# Nanobody changes against heptaprenyl pyrophosphate synthase subunit A

The target is heptaprenyl pyrophosphate synthase subunit A from Macrococcus, possibly a single domain of it.

Target sequence: MSFYERFLNDIDQLKKRYPFFEMIQVNQDILAQTKLLDLDDQTKCAILAIDTSMRMQDMVDDSNKDRYVLSTDLLSALFYRYLASPFQQTQYQVLTECVARQNELKQLYSQSNDPVVKEKIDNIFVTPFMA

Starting nanobody, numbered sequentially along the chain: QVQLVESGGGLVQPGGRLRLSCAASGFDISKYLTQWYRQSPGTERELVAAIFSNRNHTDYGDSVKGRFTISRDNAKTTVYLEMNSLKPEDTATYYCSALRFALAYWGRGTQVTVSS

The predicted pose of the binder on its target:
């Protein structure tokens, strides 16, 4: 079973357990890049969970906030569960720093529209693992 | 200062009851997904229970479903885990976490020991 099949099975279990849960499509560029990383399957699943959660957080508005806030919380909880089974201190530290850094870059991008900043935002969770 | 502090652990006989508390300071816990995890030495942390920011949604690990209840008191900024019908396999350090916008706070844990 590929890490992506494992991830989709875990998402299906969330949908069955939480009728309100919904998720946007996994970003296909991030999926392709994640496949190439020299990481274990749990860390790759964690990357998909947090990347998707952060992209959905950017889509929150008055019409969807009750559903999207709860759903992004579930995706983020799944991210932490992947990193805790077993606990992977290095990946935990790197990826949680990426969350904080992405938020800083989004603020900068909103003011500058700099395409270099946008590229960093889009790839934040895979960049630390590329050689 | 942001902090989560667990309390209420202790030694109890099989079949006993305990109530754990997870007290938040420095933030409004009602806006967070709050989870209880447990861990025995040499094992990984196991999800025990969750309560969402919408308190109508709760969840439980299969091994504790029907025996444990998670709840939240927003006025006291505290999440509780009511543990009934305790078994020796419930012996663990219990950790509370609060999660919002992909950022998590963790408490330092409280010990529960179920032994005759």
């Amino acid at each position: 079973m590929s890490f992506y099949e494992r991830f989709l099975n875990d998402i299906d279990q969330l949908k069955k357990r939480y009728p309100f849960f919904e998720m946007i499509q996994v970003n296909q560029d991030i999926l392709a890049q994640t496949k190439l990383l020299d990481l274990d399957d749990q860390t790759k699943c964690a990357i998909l969970a947090i990347d998707t959660s952060m992209r959905m957080q950017d889509m929150v508005d008055d019409s969807n906030k009750d559903r999207y806030v709860l759903s992004t919380d579930l995706l983020s909880a799944l991210f932490y569960r992947y990193l805790a089974s077993p606990f992977q201190q290095t990946q935990y530290q790197v990826l949680t720093e990426c969350v904080a850094r992405q938020n800083e870059l989004k603020q900068l991008y909103s003011q500058s529209n700099d395409p270099v900043v946008k590229e960093k935002i889009d790839n934040i969770f895979v960049t630390p693992f590329m050689a | 200062q942001v902090q989560l502090v667990e309390s209420g652990g202790g030694l109890v006989q099989p079949g006993g009851r305990l109530r754990l508390s997870c007290a938040a300071s420095g933030f409004d816990i009602s806006k967070y997904l709050t989870q209880w995890y447990r861990q025995s030495p040499g094992t990984e942390r196991e999800l025990v229970a969750a309560i969402f920011s919408n308190r109508n949604h709760t969840d439980y690990g299969d091994s504790v479903k029907g025996r444990f209840t998670i709840s939240r008191d927003n006025a006291k900024t505290t999440v509780y885990l009511e543990m009934n019908s305790l078994k020796p396999e419930d012996t663990a350090t219990y950790y509370c976490s609060a999660l919002r916008f992909a950022l998590a706070y963790w408490g330092r844990g409280t010990q529960v020991t179920v032994s005759s």

All structures and binding effects here are computed rather than measured, so they may be mistaken.

## Around target Asp73 and Tyr80

Step 1. In the binder, Leu33 of CDR1 touches target Asp73, while in CDR2 Asn54 grazes target Leu70 and His57 rests on target Phe20. Is Leu33→Phe/Asn54→Ile/His57→Tyr predicted to make the binder stickier?

Result: Yes, stickier in the model. The pose shifts: Phe33 adds target Ala77, Ile54 covers target Lys65, Asp66, Val69 and Leu70, and Tyr57 meets target Leu70. Binder Ser53 gains hydrogen bonds to target Asp73, though some contacts elsewhere disappear. Broader nonpolar contact probably helps, but no single change can take the credit. This design becomes the reference, the best so far, on which the next step builds.

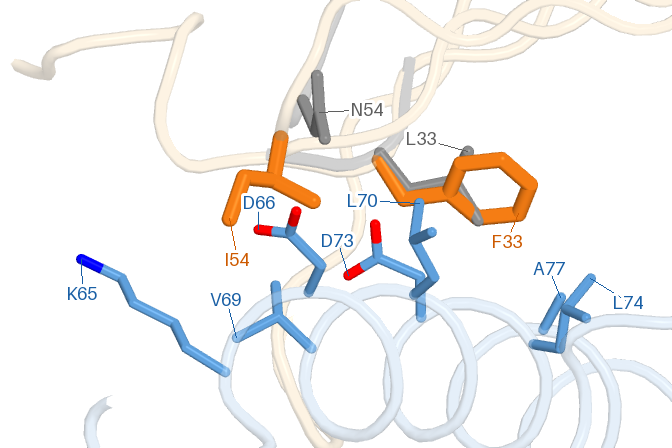
Asn54→Ile and Leu33→Phe near target Val69, Leu70, Asp73 and Ala77, with the old binder overlaid on the new pose, old side chains gray, new ones orange and target residues blue. These views use one predicted model apiece and draw its polar contacts as dashes; the text follows the consensus of the predictions, so the two can differ.

Step 2. Binder Ala104, in CDR3, now hydrogen-bonds through its backbone to target Tyr92. With Ala104→Val, would predicted binding get stronger?

Result: Yes, it would get stronger. Valine keeps that bond and nestles against target Tyr80 and Tyr92, although binder Ala102 loses its own bond to the latter. The extra methyl groups likely fill space beside the rings. Val104 joins the reference.

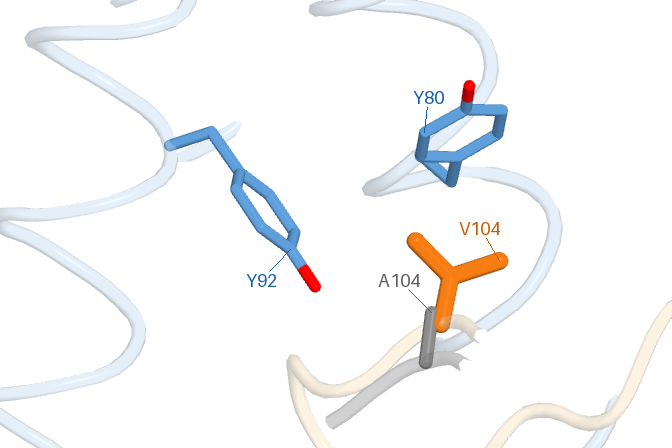
Ala104→Val beside target Tyr80 and Tyr92.

Step 3. Binder Phe33 lies against target Asp73, Leu74 and Ala77, binder Ser53 bonds to that aspartate, and binder Val104 meets target Tyr80 and Tyr92. Before ordering Phe33→Gly/Ser53→Arg/Val104→Trp, should we expect it to hurt binding?

Result: Yes, predicted binding suffers badly, and the reference stands. The model cannot place the binder reliably. Removing a ring while enlarging two small residues plausibly spoils the fit, but the causes cannot be separated.

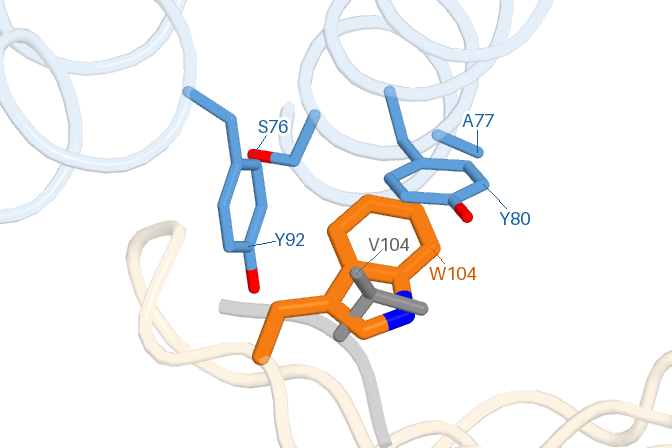
Val104→Trp near target Tyr80 and Tyr92.

Step 4. Binder Leu99, in CDR3, sits against target Ser76 and Ala77. Would Leu99→Ile be worth keeping for predicted binding?

Result: No, computed binding declines sharply, so it is dropped. Isoleucine touches the same residues, but binder Ile54 loses target Lys65 and binder Phe101 loses target Met54. The local contacts do not explain this; branching next to the backbone may disturb the loop.

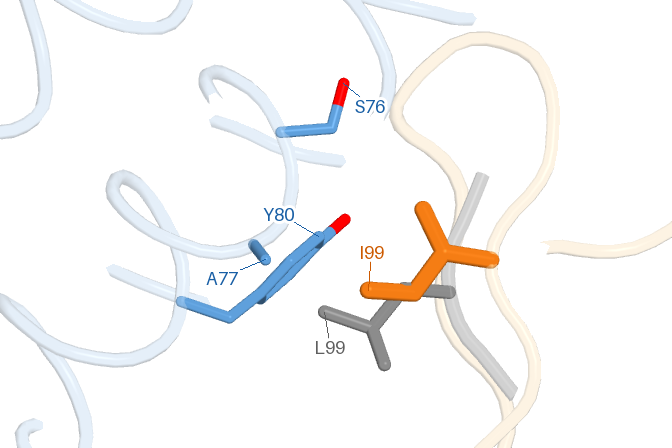
Leu99→Ile beside target Ser76, Ala77 and Tyr80.

Step 5. Binder Arg100 only brushes target Ser76, while binder Val104 touches target Tyr80 and Tyr92. Does Arg100→Gln/Val104→Trp reduce predicted affinity?

Result: Yes, it seems to decrease greatly, and neither change is kept. Gln100 finds no lasting partner. Trp104 trades target Tyr92 for Ala77, and its backbone bond moves to target Tyr80. The large ring may displace the loop, though losing arginine could also matter.

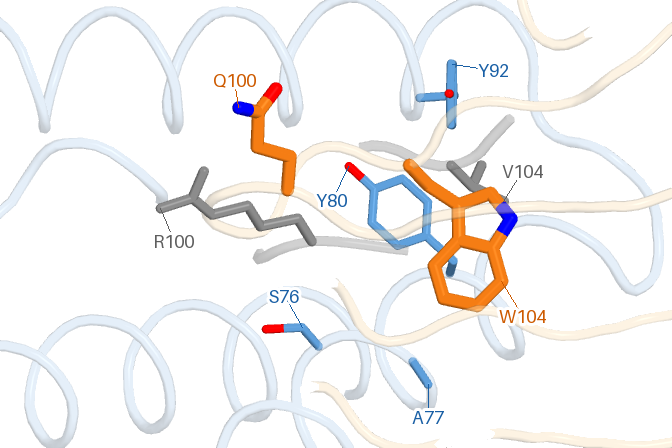
Val104→Trp and Arg100→Gln near target Ser76, Ala77, Tyr80 and Tyr92.

## CDR2 and the patch around target Leu70

Step 6. Binder Phe52 sits among target Tyr18, Phe20, Leu70, Asp73 and Leu74. Is Phe52→Asn a predicted gain or loss for binding?

Result: Seemingly a large loss, leaving the reference unchanged. No trustworthy arrangement of the complex emerges. A short polar amide probably cannot replace a ring in such oily surroundings.

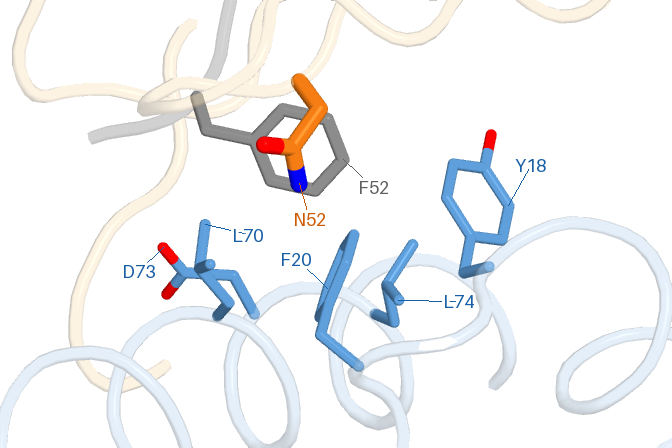
Phe52→Asn with target Tyr18, Phe20, Leu70 and Leu74.

Step 7. The same binder ring spans target loop residues Tyr18 and Phe20 and the helix bearing Leu70. Does Phe52→Met make the modelled binder stickier?

Result: No, much less sticky in the model, so phenylalanine stays. Methionine reaches target Tyr18, Leu70 and Leu74 but misses Phe20 and Asp73, and binder Phe101 loses contacts too. Hydrophobicity alone appears insufficient; the flat shape likely matters.

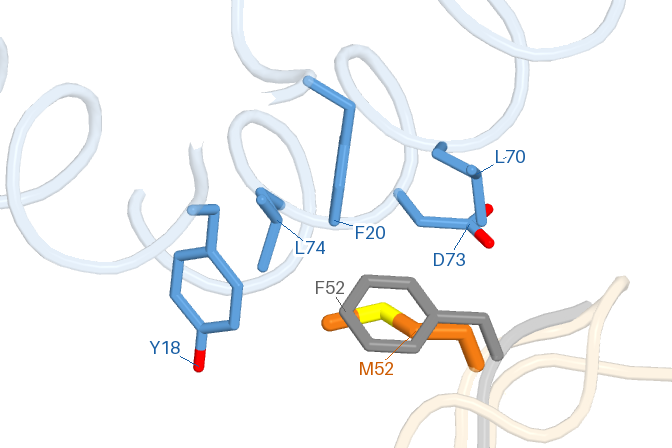
Phe52→Met among target Tyr18, Phe20, Leu70 and Leu74.

Step 8. Binder Phe33 covers target Asp73, Leu74 and Ala77, and binder Ile54 covers target Lys65, Asp66, Val69 and Leu70. If the binder carried Phe33→Ala/Ile54→Met, would predicted binding strengthen?

Result: No, it would weaken considerably instead, and the reference holds. Ala33 retains only target Asp73, and binder Met54 misses target Leu70. Both give up nonpolar contact, which probably explains the loss.

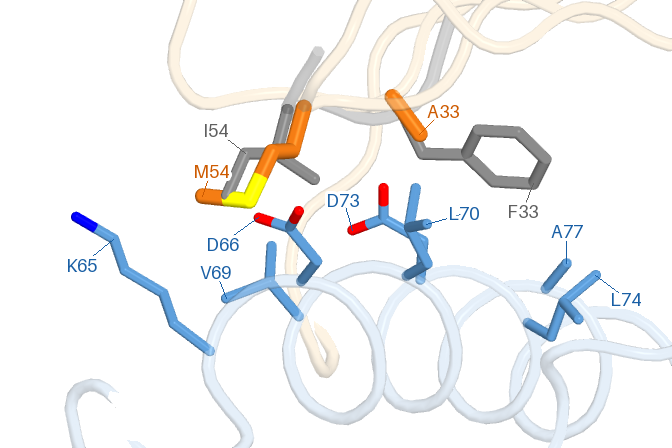
Ile54→Met and Phe33→Ala along target Val69, Leu70, Asp73, Leu74 and Ala77.

Step 9. Binder Ile54 and Tyr57 both touch target Leu70, and the tyrosine also meets target Phe20. Is Ile54→Leu/Tyr57→Glu expected to hurt binding?

Result: Yes, predicted binding suffers heavily, and the pair is discarded. Leu54 keeps only target Asp66 and Val69, while Glu57 scarcely reaches target Phe20 or Leu70. A carboxylate likely suits this greasy patch poorly, and leucine's different branching may add to the cost.

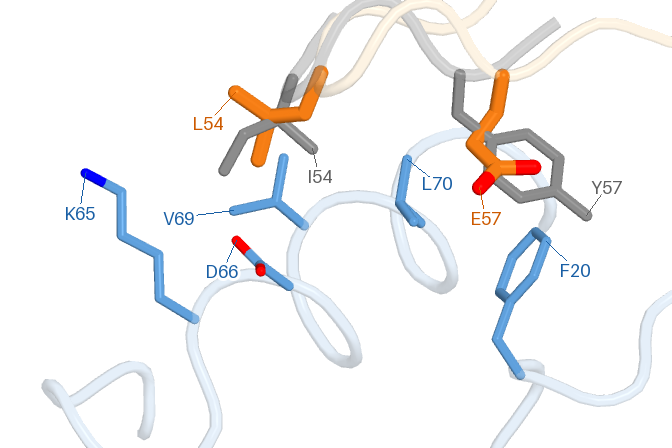
Ile54→Leu and Tyr57→Glu near target Phe20, Val69 and Leu70.

## CDR3 and its CDR2 partners

Step 10. Binder Asp59, in CDR2, forms a salt bridge with target Arg17 and a hydrogen bond with target Tyr18. Binder Leu99 touches target Ser76 and Ala77, and binder Val104 touches target Tyr80 and Tyr92. Would Asp59→Gly/Leu99→Ile/Val104→Ile be worth adopting, by prediction?

Result: No, computed binding declines steeply, and nothing carries forward. Glycine forfeits both polar links, Ile104 leaves target Tyr92, and binder Ser53 releases target Asp73. Ile99 keeps its neighbors but was costly alone, so the lost salt bridge cannot be singled out.

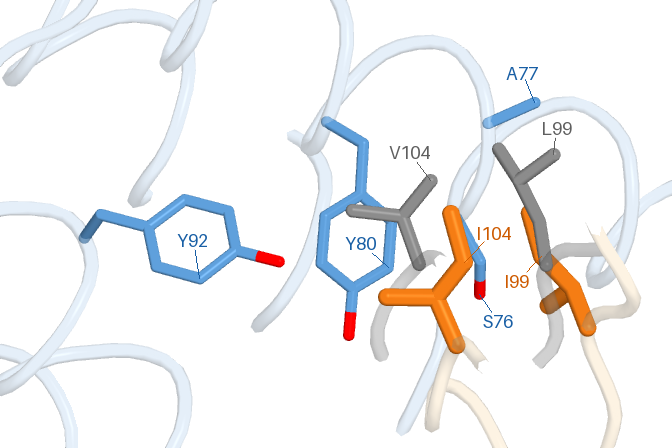
Leu99→Ile and Val104→Ile near target Ser76, Ala77, Tyr80 and Tyr92.

Step 11. Binder Ile54 reaches from target Lys65 to Leu70, and binder Leu103 leans on target Thr96. Does Ile54→Val/Leu103→Asp lower the modelled affinity?

Result: Yes, it seems to decrease, though less drastically than in step 10, and the reference stays. Val54 loses only target Lys65. Asp103 leaves target Thr96 and just skims Tyr92, while binder Ala102 loses target Ile50. Reduced nonpolar contact may outweigh the contacts CDR3 gains elsewhere.

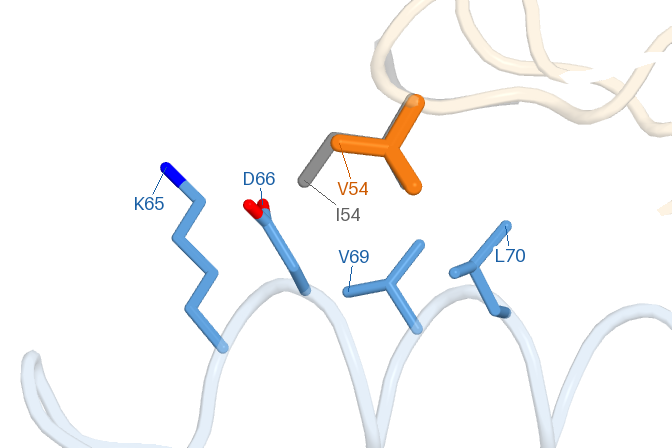
Ile54→Val beside target Lys65, Asp66, Val69 and Leu70.

Step 12. Binder Ala102 tucks against target Ile50, Phe79 and Thr96, binder Leu103 shares that threonine, and binder Ile54 lies over target Val69 and Leu70. Is Ile54→Leu/Ala102→Val/Leu103→His a computed gain or loss?

Result: Seemingly a large loss, so all three are set aside. Val102 adds target Val99 and a backbone bond to target Tyr92, but His103 makes only glancing contact and Leu54 again misses target Leu70. Those losses may dominate; valine's own effect remains unknown.

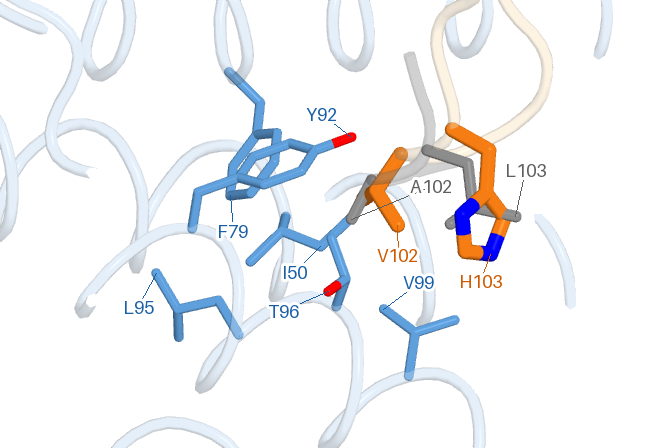
Ala102→Val and Leu103→His near target Ile50, Phe79, Thr96 and Val99.

Step 13. Binder Leu99 touches target Ser76 and Ala77. Binder Phe101 meets target Met54, Gln57 and Val99, with a backbone bond to target Ser76. Is Leu99→Asn/Phe101→Asp predicted to make the binder stickier?

Result: Yes, stickier in the model, and both changes enter the reference. Asn99 touches the target only lightly. Asp101 loses target Val99 but keeps Met54 and the backbone bond, and gains a hydrogen bond to target Gln57. That bond may repay the lost ring, although neither change is tested alone.

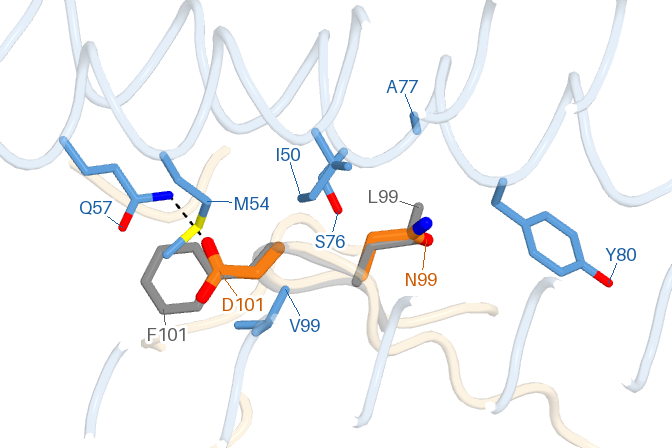
Phe101→Asp and Leu99→Asn near target Met54, Gln57, Ser76 and Ala77.

## The target surface from Asp66 to Tyr92

Step 14. Binder Phe52 still contacts target Tyr18, Phe20, Leu70, Asp73 and Leu74. With Phe52→Trp, would binding be expected to strengthen?

Result: No, predicted binding would weaken greatly, so Phe52 remains. Tryptophan keeps those neighbors and bonds to the backbone of target Leu70. However, binder Ser53 loses its bonds to target Asp73, and binder Lys65 approaches the like-charged target Arg17. The bigger ring probably nudges CDR2 out of position.

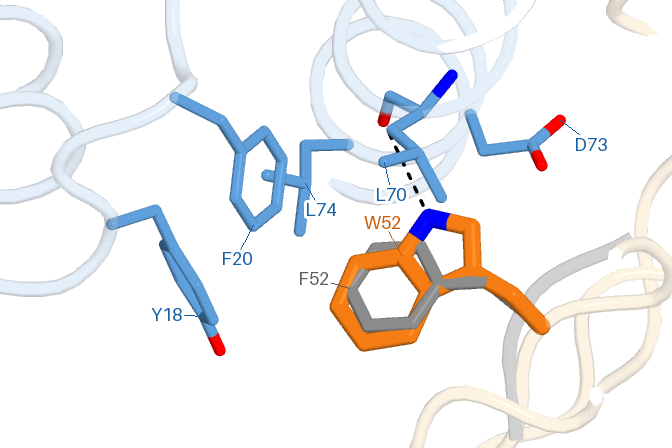
Phe52→Trp among target Tyr18, Phe20, Leu70, Asp73 and Leu74.

Step 15. Binder Phe33 rests against target Asp73, Leu74 and Ala77, and binder Val104 against target Tyr80 and Tyr92. Before Phe33→Gly/Val104→Ala is ordered, do the predictions say it hurts binding?

Result: Yes, computed binding suffers severely, and the reference is retained. As in step 3, which also has Gly33, no dependable pose appears. Trimming both side chains likely removes too much supporting surface.

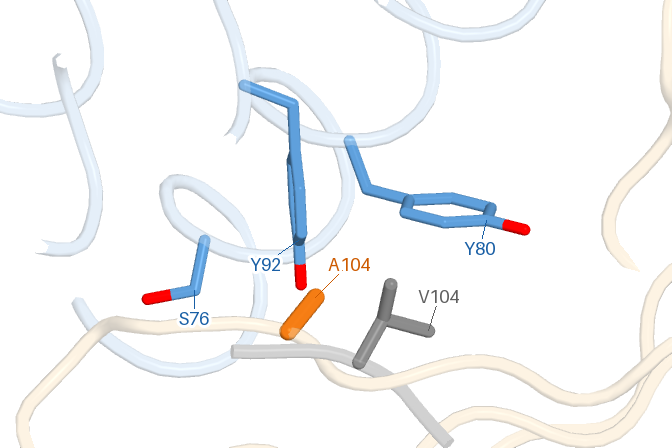
Val104→Ala near target Ser76, Tyr80 and Tyr92.

Step 16. Binder Ile54 covers target Lys65, Asp66, Val69 and Leu70, and its neighbor Arg55 forms a salt bridge with that aspartate. Would Ile54→Tyr/Arg55→Tyr be worth keeping for modelled binding?

Result: No, predicted binding drops steeply, and both are rejected. Tyr54 merely grazes target Val69. Tyr55 hydrogen-bonds to target Asp66 and touches Leu70, but cannot pair charges. Lost packing and the lost salt bridge probably both contribute.

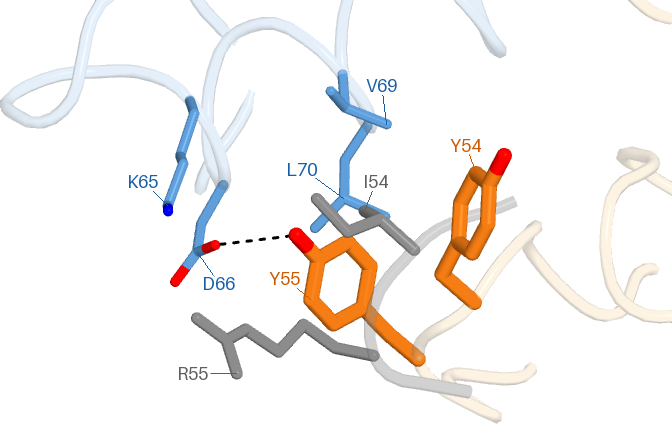
Ile54→Tyr and Arg55→Tyr near target Asp66, Val69 and Leu70.

Step 17. Binder Asp101 touches target Met54 and bonds to target Gln57 and Ser76, while binder Val104 lies against target Tyr80 and Tyr92. Does Asp101→Asn/Val104→Ala reduce predicted affinity?

Result: Yes, it seems to decrease markedly, so the reference stands. Asn101 preserves the aspartate's contacts, whereas Ala104 keeps only its backbone bond. Step 2 points to the missing valine as a likely cause, though the lost charge may also count.

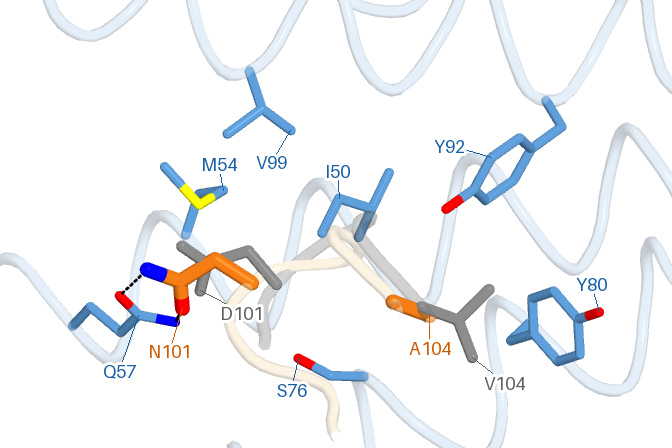
Asp101→Asn and Val104→Ala near target Gln57, Ser76, Tyr80 and Tyr92.

Step 18. Binder Phe33 contacts target Asp73, Leu74 and Ala77. Is Phe33→His a predicted gain or loss?

Result: Seemingly a large loss, and phenylalanine is kept. Histidine bonds to the backbone of target Asp73 but leaves Leu74 and Ala77. This isolated change suggests that nonpolar coverage matters more here than an added hydrogen bond.

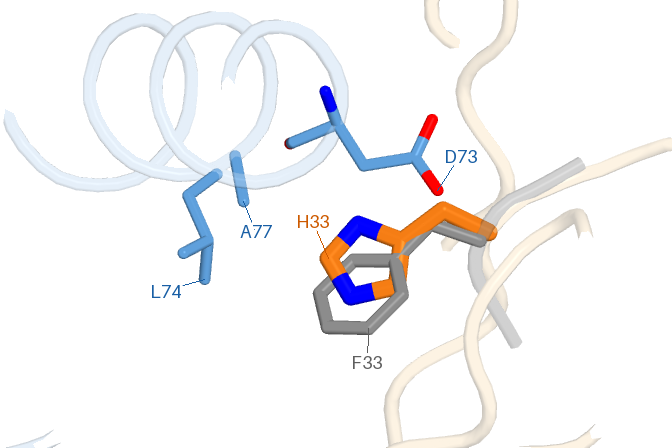
Phe33→His beside target Asp73, Leu74 and Ala77.

## What the predictions favor

The best design comes from step 13 and carries Leu33→Phe/Asn54→Ile/His57→Tyr/Leu99→Asn/Phe101→Asp/Ala104→Val. It is predicted to bind far better than the start, with a confidently modelled interface.

Final nanobody: QVQLVESGGGLVQPGGRLRLSCAASGFDISKYFTQWYRQSPGTERELVAAIFSIRNYTDYGDSVKGRFTISRDNAKTTVYLEMNSLKPEDTATYYCSANRDALVYWGRGTQVTVSS

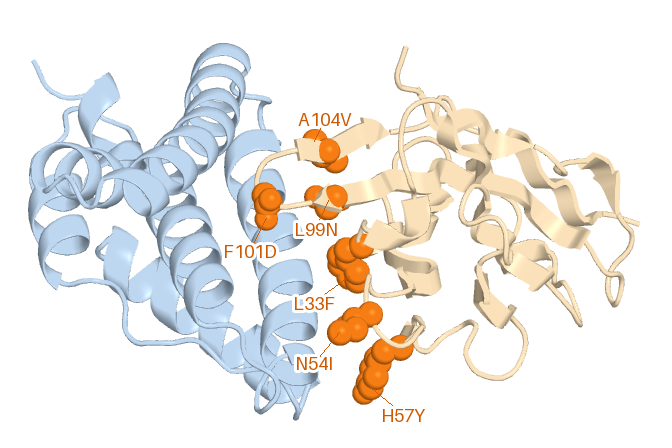
The final complex, with the target pale blue, the binder pale orange and side chains that differ from the start as orange spheres.

The predictions favor well-fitted nonpolar side chains along the target helix from Val69 to Ala77 and the nearby Tyr18 and Phe20. Single changes support phenylalanine at binder positions 33 and 52, and valine over alanine at binder 104, beside target Tyr80 and Tyr92. Binder Ile54 and Tyr57 appear to suit target Leu70, and binder Ala102 and Leu103 sit against target Thr96, though all four are tested only in combinations.

The favored design also supplies polar partners: binder Ser53 for target Asp73, binder Arg55 for target Asp66, binder Asp59 for target Arg17 and Tyr18, and binder Asp101, introduced with Asn99, for target Gln57. In the framework, Tyr60 bonds to target Arg17 and Trp106 to target Tyr80.

The predictions disfavor smaller or more polar residues at binder 33, asparagine, methionine or tryptophan at 52, and isoleucine at 99. Combinations that enlarge binder Val104, replace binder Ile54 or remove either salt bridge also fare worse. An extra hydrogen bond is not expected to help when it costs the surrounding fit.